The target was an MG2 domain protein from Cytophagales.

Target sequence: MKKMLTLALIATLGLGGYANAENVNLEVMTEVKNSNNKVKVILKEGLGKVKLEVLDQNGKKLHQQTVFVKQDLMVPYDLSELPIGKYQLKIESGSKSSSGEAATYAIERKITKSELPLMAYRKDLEDNSIKLTVIGLEDLGVKVKIMGKSGKELFEEKIDQPNAFTKIYHFNNINKKEVSIQVTDAMGRQKVL

Starting minibinder sequence: MITRELEGWIITIEPENENVLIARARKGDKTAKITFLRDEVDLSEEQIDEDAAFLLSFALAEN

Predicted complex (target, then binder):
Amino acid sequence: MKKMLTLALIATLGLGGYANAENVNLEVMTEVKNSNNKVKVILKEGLGKVKLEVLDQNGKKLHQQTVFVKQDLMVPYDLSELPIGKYQLKIESGSKSSSGEAATYAIERKITKSELPLMAYRKDLEDNSIKLTVIGLEDLGVKVKIMGKSGKELFEEKIDQPNAFTKIYHFNNINKKEVSIQVTDAMGRQKVL
Amino acid sequence: MITRELEGWIITIEPENENVLIARARKGDKTAKITFLRDEVDLSEEQIDEDAAFLLSFALAEN
């Protein structure tokens, strides 16, 4: 959980004076934005002491921290290390004027493009050859690594064709059945064929 | 102090310490300010560009 959890470093400045939130309305003074498996919690000045909790779908506490909001504050969370699924962000005021008030926001960890399977396929041909087909590429190409016995690298190349390509590899001194082909795309997805 | 210009807004991002950035935006008389809490301040170009884009959207909502 090392990158999801923002450490509870209090943005309490050493300035004197406390802004007491006498008429705290959590729904007006808080906002939660969730995109790309990141969460940005916006806390408006005047909230004072606030407890933030990340909960799983069953309400189990995964993380908590307390912040003291003197000025508008953004608190980030990164959900990337969590399992795919639904979660909750709970905001609880510690202000005297907000006895037990809490706001809860739905947040979600979704599968990313880099977690989707790489569409690469191998077809063995006559004449000790292998046909490699890769489809669904973005604008960036792939790295193809040809390996033989015990994973020894025989050949490596970068193919910068967008979208899709087909390539045939011919082998003279090694049986194609001993060959593996590793394809790595620009997002770091790998497939061994 | 790091400065970006986006859609006529002047954006400044300044680390206050290892865990806090102060982000400001200005366009004419319009202003916005928000503090970013971080586990570790990241001043890479990619992170600064993301932070600036967020600050712009925040500034537009505030003004």

All structures, and all verdicts on whether binding rose, fell or held steady, were computed rather than measured.

## Variant 1: position 37

The first substitution was L to F at position 37, on the binder's fourth strand, where leucine made a backbone hydrogen bond with target M74 and lay against V75. It was predicted to impair binding severely. No reliable binding arrangement emerged, perhaps because the ring was too bulky for the space beside the paired strands.

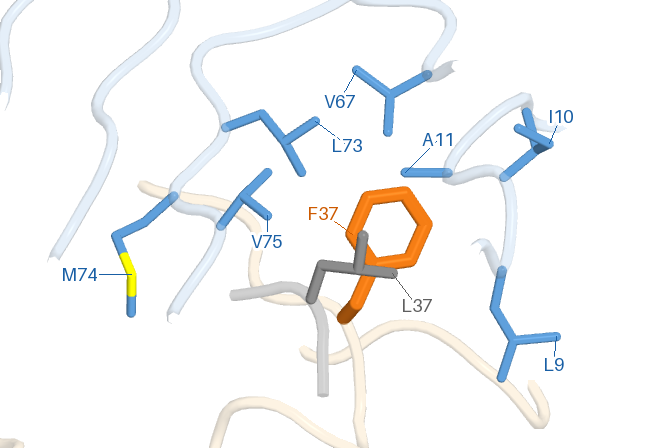
L to F at position 37, overlaid on the earlier pose, with the old side chain gray, the new one orange and target residues, including L73, M74 and V75, blue. These views use one predicted model apiece and draw its polar contacts as dashes; some don't hold up in repeat predictions, and the text doesn't count them.

## Variant 2: position 36

Next came F to L at position 36, replacing a ring that rested on target M74. This was predicted to improve binding and became the best design so far. Leucine kept the contact, and binder S57 gained a hydrogen bond to target K33. A smaller hydrophobic side chain may have let the surfaces settle together more easily.

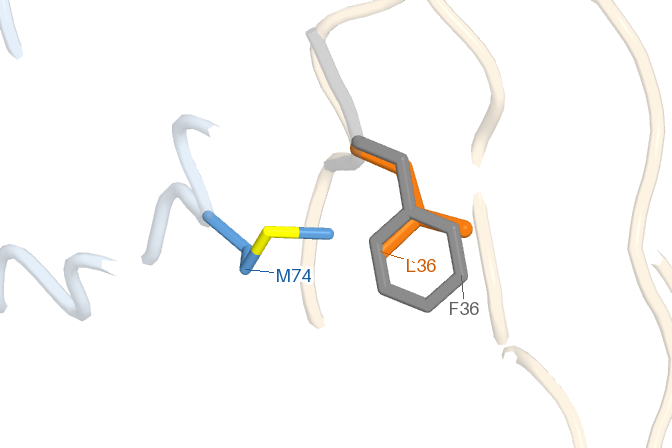
F to L at position 36, beside target M74.

## Variant 3: positions 58 and 62

The binder's helix received F to Y at position 58 and E to K at position 62. F58 had only grazed target I42, K44 and D72, while E62 formed a salt bridge with target K44 but sat near the negative D72. Together the substitutions were predicted to improve binding, and both were carried forward. Y58 lay against target D72 and hydrogen-bonded to it, and K62 formed a salt bridge with the same aspartate. Either or both could explain the gain.

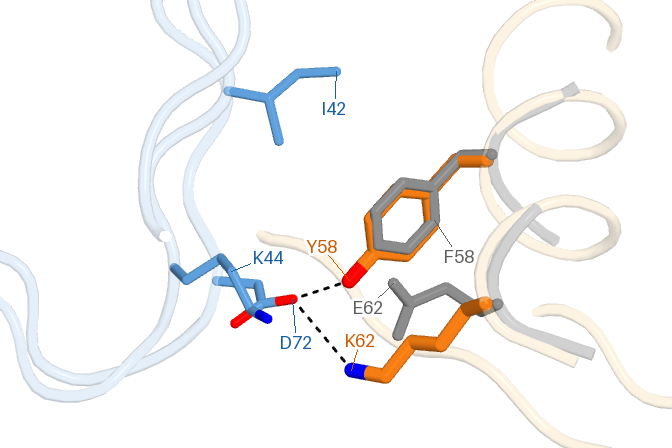
F to Y at position 58 and E to K at position 62, with target I42, K44 and D72.

## Variant 4: position 50

E to Q at position 50 neutralized a helix residue that formed salt bridges with target K38 and K40. Predicted binding was impaired relative to variant 3. Glutamine found no lasting partner, and binder S57 lost its hydrogen bond. Since the two side chains are similar in size, the missing charge was the likely cause.

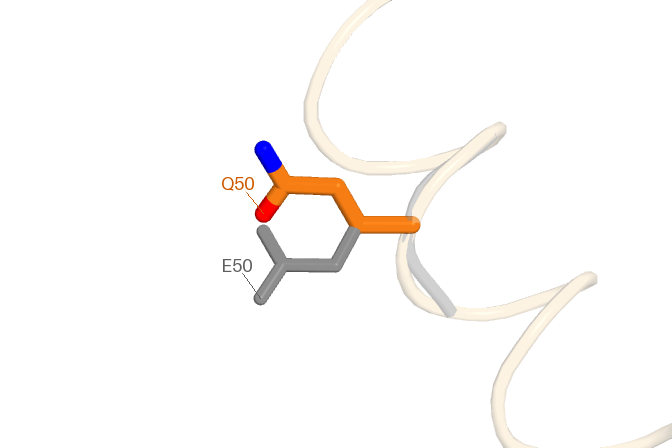
E to Q at position 50, with no target residue near enough to draw.

## Variant 5: positions 37 and 58

This variant combined L to G at position 37 with Y to H at position 58, altering residues that engaged target M74 and V75, and target D72, respectively. The pair was predicted to impair binding greatly. Both positions kept their hydrogen bonds but lost their packing, and the binder shifted, separating its I34, E50 and S57 from target M74, K38 and K33, respectively. Hydrogen bonds alone apparently could not hold it in place.

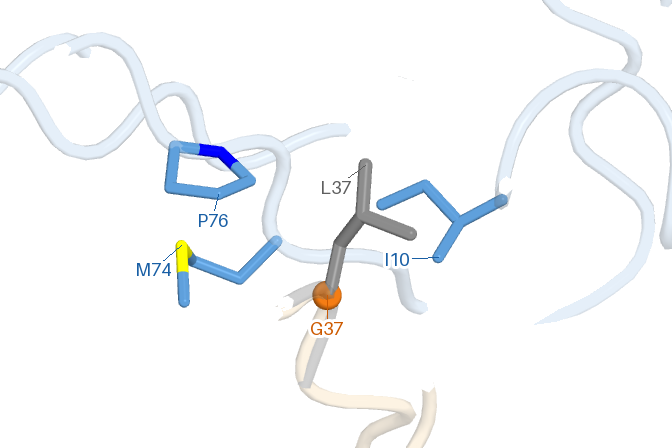
L to G at position 37, with target I10, M74 and P76.

## Variant 6: positions 34 and 37

I to L at position 34 accompanied L to I at position 37. I34 had nestled against target D72, L73 and M74, and L37 had met M74 and V75. Modelled binding was severely impaired, and the binder could not be placed with confidence. As the substitutions only exchanged isomers, side-chain shape probably mattered at one or both sites.

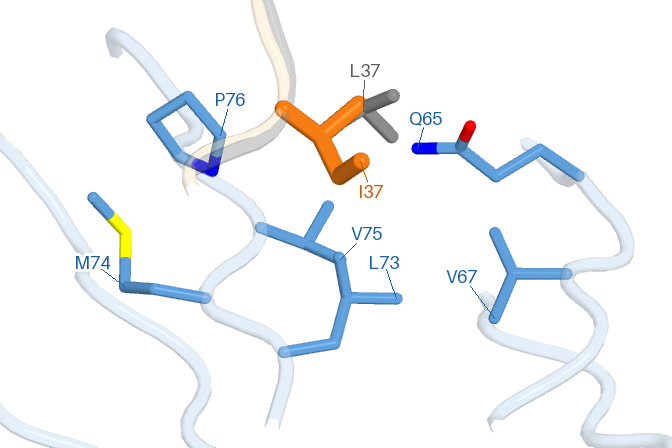
L to I at position 37, overlaid on the earlier pose near target L73, M74 and V75.

## Variant 7: positions 34 and 37

The same two residues, which spanned target D72 to V75, underwent I to E at position 34 and L to M at position 37. The prediction was a large impairment of binding, with no dependable model of the complex. Glutamate may have been repelled by target D72, although its effect could not be separated from that of methionine.

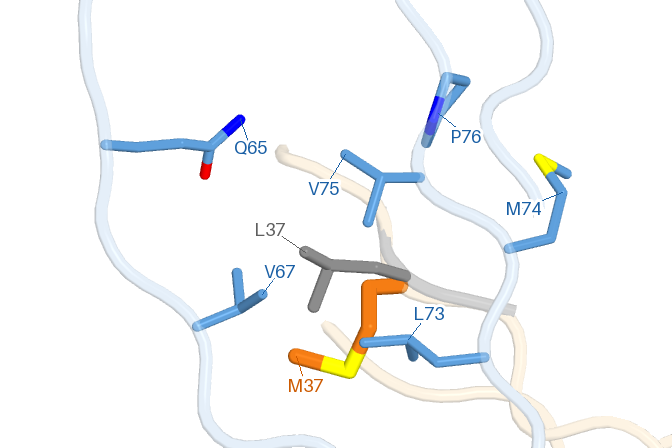
L to M at position 37, overlaid on the earlier pose near target V67, L73 and V75.

## Variant 8: position 62

K to F at position 62 replaced the lysine that paired with target D72. It was predicted to impair binding sharply, and the binder's placement became uncertain. A nonpolar ring was probably a poor match for the charged patch formed by target K44 and D72.

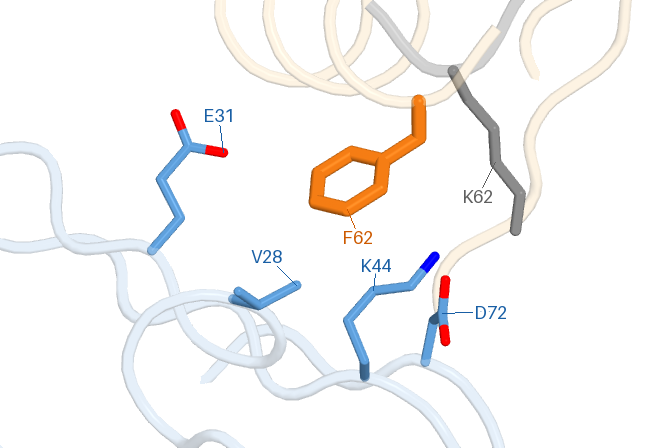
K to F at position 62, with target E31, K44 and D72.

## Variant 9: positions 35 and 36

T to V at position 35 came with L to V at position 36. T35 had made backbone hydrogen bonds with target D72 and M74 and touched L73, while L36 contacted target M74. Predicted binding was essentially unchanged, so variant 3 remained the best design so far.

The valines preserved those contacts, as one might expect of a residue well suited to strands. Binder V35 also reached target Q71 and binder R38 settled against target P76, while the hydrogen bond from binder S57 disappeared. These gains and losses may have cancelled out.

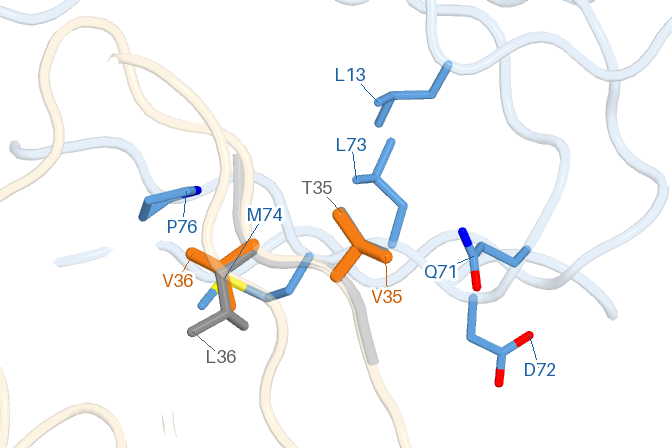
T to V at position 35 and L to V at position 36, with target Q71, D72, L73 and M74.

## Variant 10: position 37

L to V at position 37 shortened the side chain lying on target V75. This was predicted to impair binding. Valine kept the backbone bond to target M74 and touched both L73 and V75, so the contacts offered no clear explanation. Taken with variant 1, the result suggested a preference for leucine's particular length and shape.

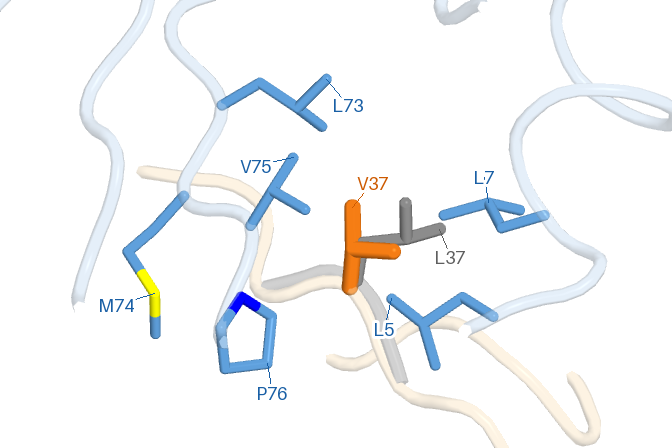
L to V at position 37, with target L73, M74 and V75.

## Variant 11: position 34

I to R at position 34 changed the strand residue seated against target D72, L73 and M74. Binding was predicted to be heavily impaired, and no trustworthy pose was found. Although arginine can pair with aspartate, this site probably could not accommodate a long, charged side chain.

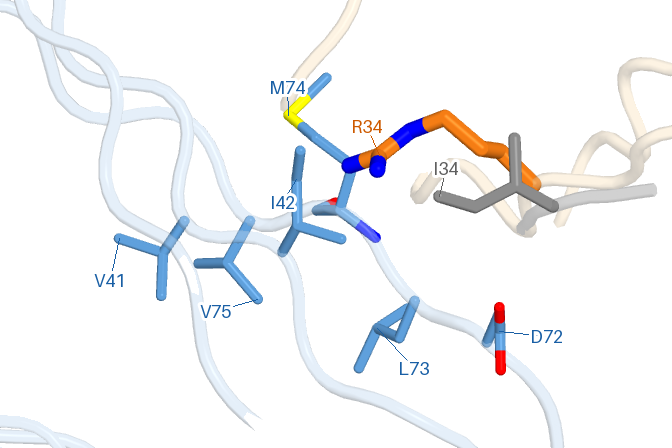
I to R at position 34, overlaid on the earlier pose near target I42, D72 and M74.

## Variant 12: position 47

Q to D at position 47 altered a helix residue with no persistent target contact. The substitution was predicted to impair binding. Aspartate only brushed target K38. Binder E50 and R38 gained packing against target K38 and P76, respectively, but binder I34 lost touch with target M74. That loss in the paired strands may have outweighed the additions.

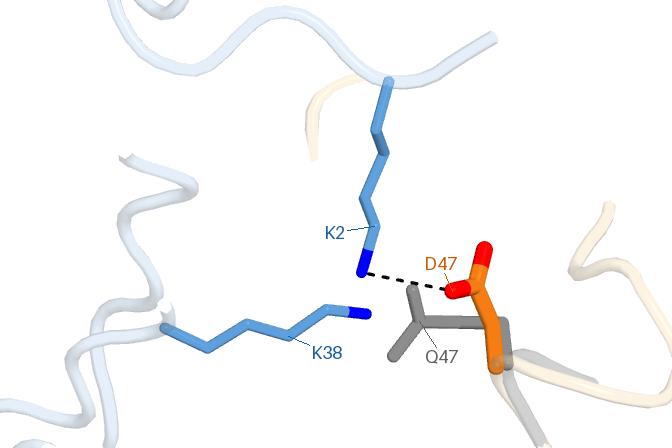
Q to D at position 47, with target K2 and K38.

## Variant 13: position 58

Y to N at position 58 replaced the tyrosine that leaned on target D72 and hydrogen-bonded to it. Computed binding was greatly impaired, with no convincing arrangement of the two proteins. Asparagine can also form hydrogen bonds, but it presumably lacked the reach and packing surface of the ring.

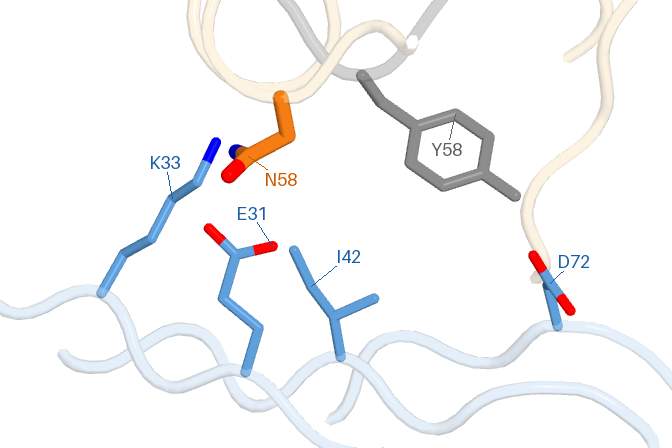
Y to N at position 58, overlaid on the earlier pose near target I42 and D72.

## Variant 14: positions 37 and 50

L to M at position 37 was paired with E to I at position 50. The leucine had engaged target M74 and V75, and the glutamate target K38 and K40. The combination was predicted to impair binding severely and left the pose unresolved. Removing the charge plausibly contributed, as in variant 4, but methionine was never tested alone.

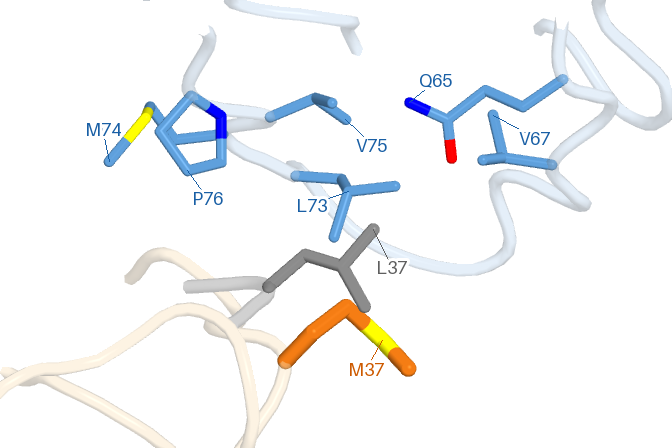
L to M at position 37, overlaid on the earlier pose near target M74, V75 and P76.

## Variant 15: positions 38 and 62

R to Y at position 38 was joined by K to E at position 62. R38, in a binder loop, had only skimmed target M74 and P76, and K62 had formed a salt bridge with target D72. Predicted binding improved over variant 3, making this the best design so far.

Y38 rested on target P76, while E62 regained its salt bridge with target K44, again close to the like charge of D72. Aromatic rings often pack well against proline, which could explain the gain, but neither substitution was tested separately.

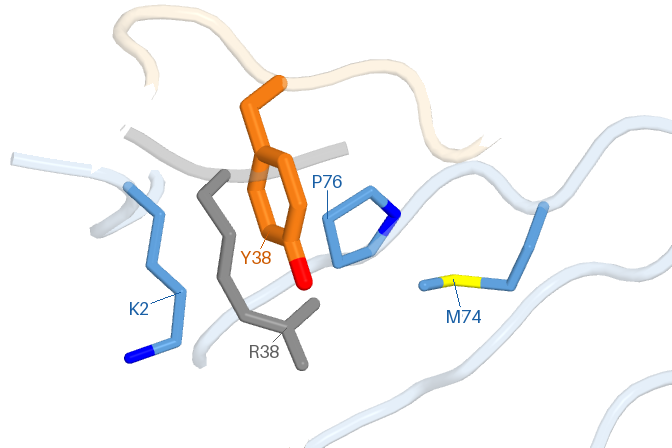
R to Y at position 38, with target K2, M74 and P76.

## Variant 16: position 54

F to L at position 54 changed a helix residue that contacted target K40, I42 and M74. Compared with variant 15, it was predicted to impair binding drastically, and the binder had no well-defined placement. The same exchange had been favored at position 36, but here the broad ring was probably needed to span neighboring target strands.

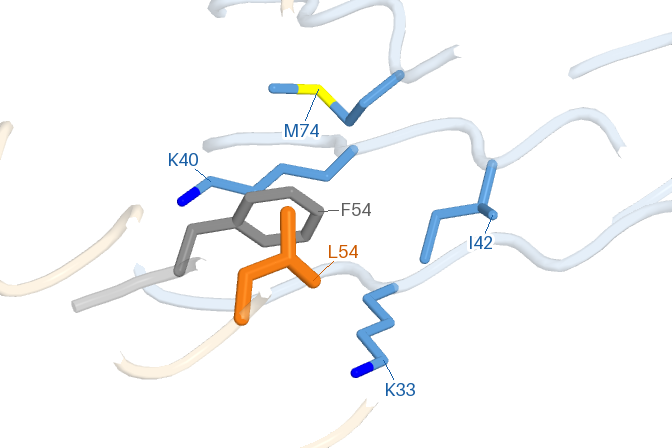
F to L at position 54, with target K40, I42 and M74.

## Variant 17: position 34

I to V at position 34 took one carbon from the side chain touching target D72, L73 and M74. Modelled binding was impaired. Valine still met target D72 and L73 but no longer reached M74, suggesting that isoleucine's extra length mattered.

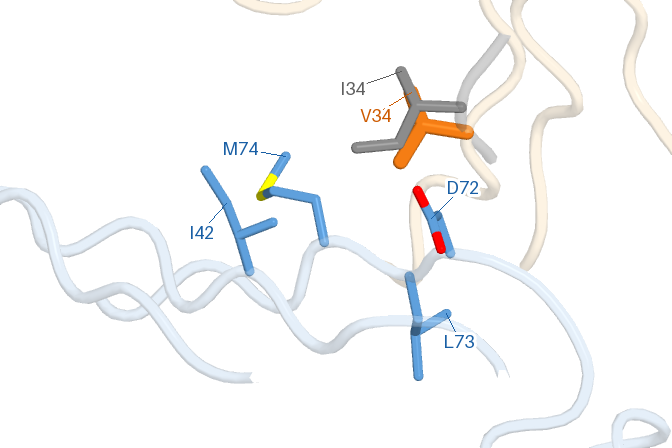
I to V at position 34, with target D72, L73 and M74.

## Variant 18: positions 34 and 38

I to A at position 34 was combined with Y to V at position 38. The isoleucine had lain along target D72 to M74, and the tyrosine against target P76. This variant was predicted to impair binding greatly and gave no reliable complex. Shrinking both side chains probably removed too much packing, though their separate shares were unknown.

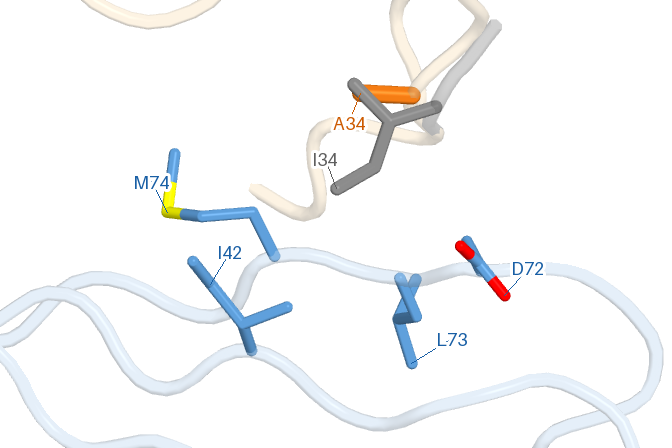
I to A at position 34, overlaid on the earlier pose near target D72, L73 and M74.

## The resulting design

Variant 15 was the best overall and was predicted to bind far better than the start. It carried F to L at position 36, R to Y at position 38 and F to Y at position 58, with position 62 back at its original glutamate.

Final sequence: MITRELEGWIITIEPENENVLIARARKGDKTAKITLLYDEVDLSEEQIDEDAAFLLSYALAEN

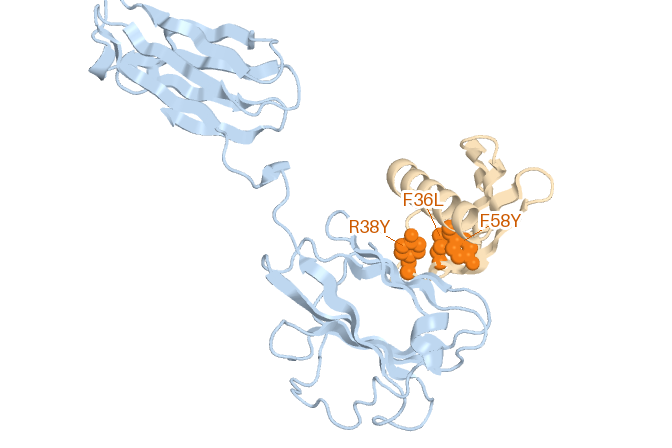
The whole final complex, with the target pale blue, the binder pale orange and the side chains that differ from the start as orange spheres.

The predictions favored a binder strand that paired with the backbone of target D72 and M74 through positions 35 and 37. Along it, they preferred isoleucine at 34 to reach target M74 and leucine at 37 against target V75. Leucine beat phenylalanine at 36, valines were tolerated together at 35 and 36, and the best design placed tyrosine at 38 against target P76.

On the binder's helix, they favored phenylalanine at 54 across target K40, I42 and M74, a negative charge at 50 near target K38, and tyrosine at 58 beside target D72. Position 62 found a salt-bridge partner as either glutamate or lysine. The predictions argued against changing the size or branching of 34 and 37, shrinking the aromatic residues at 54 and 58, neutralizing 50, or placing aspartate at 47 or a nonpolar ring at 62.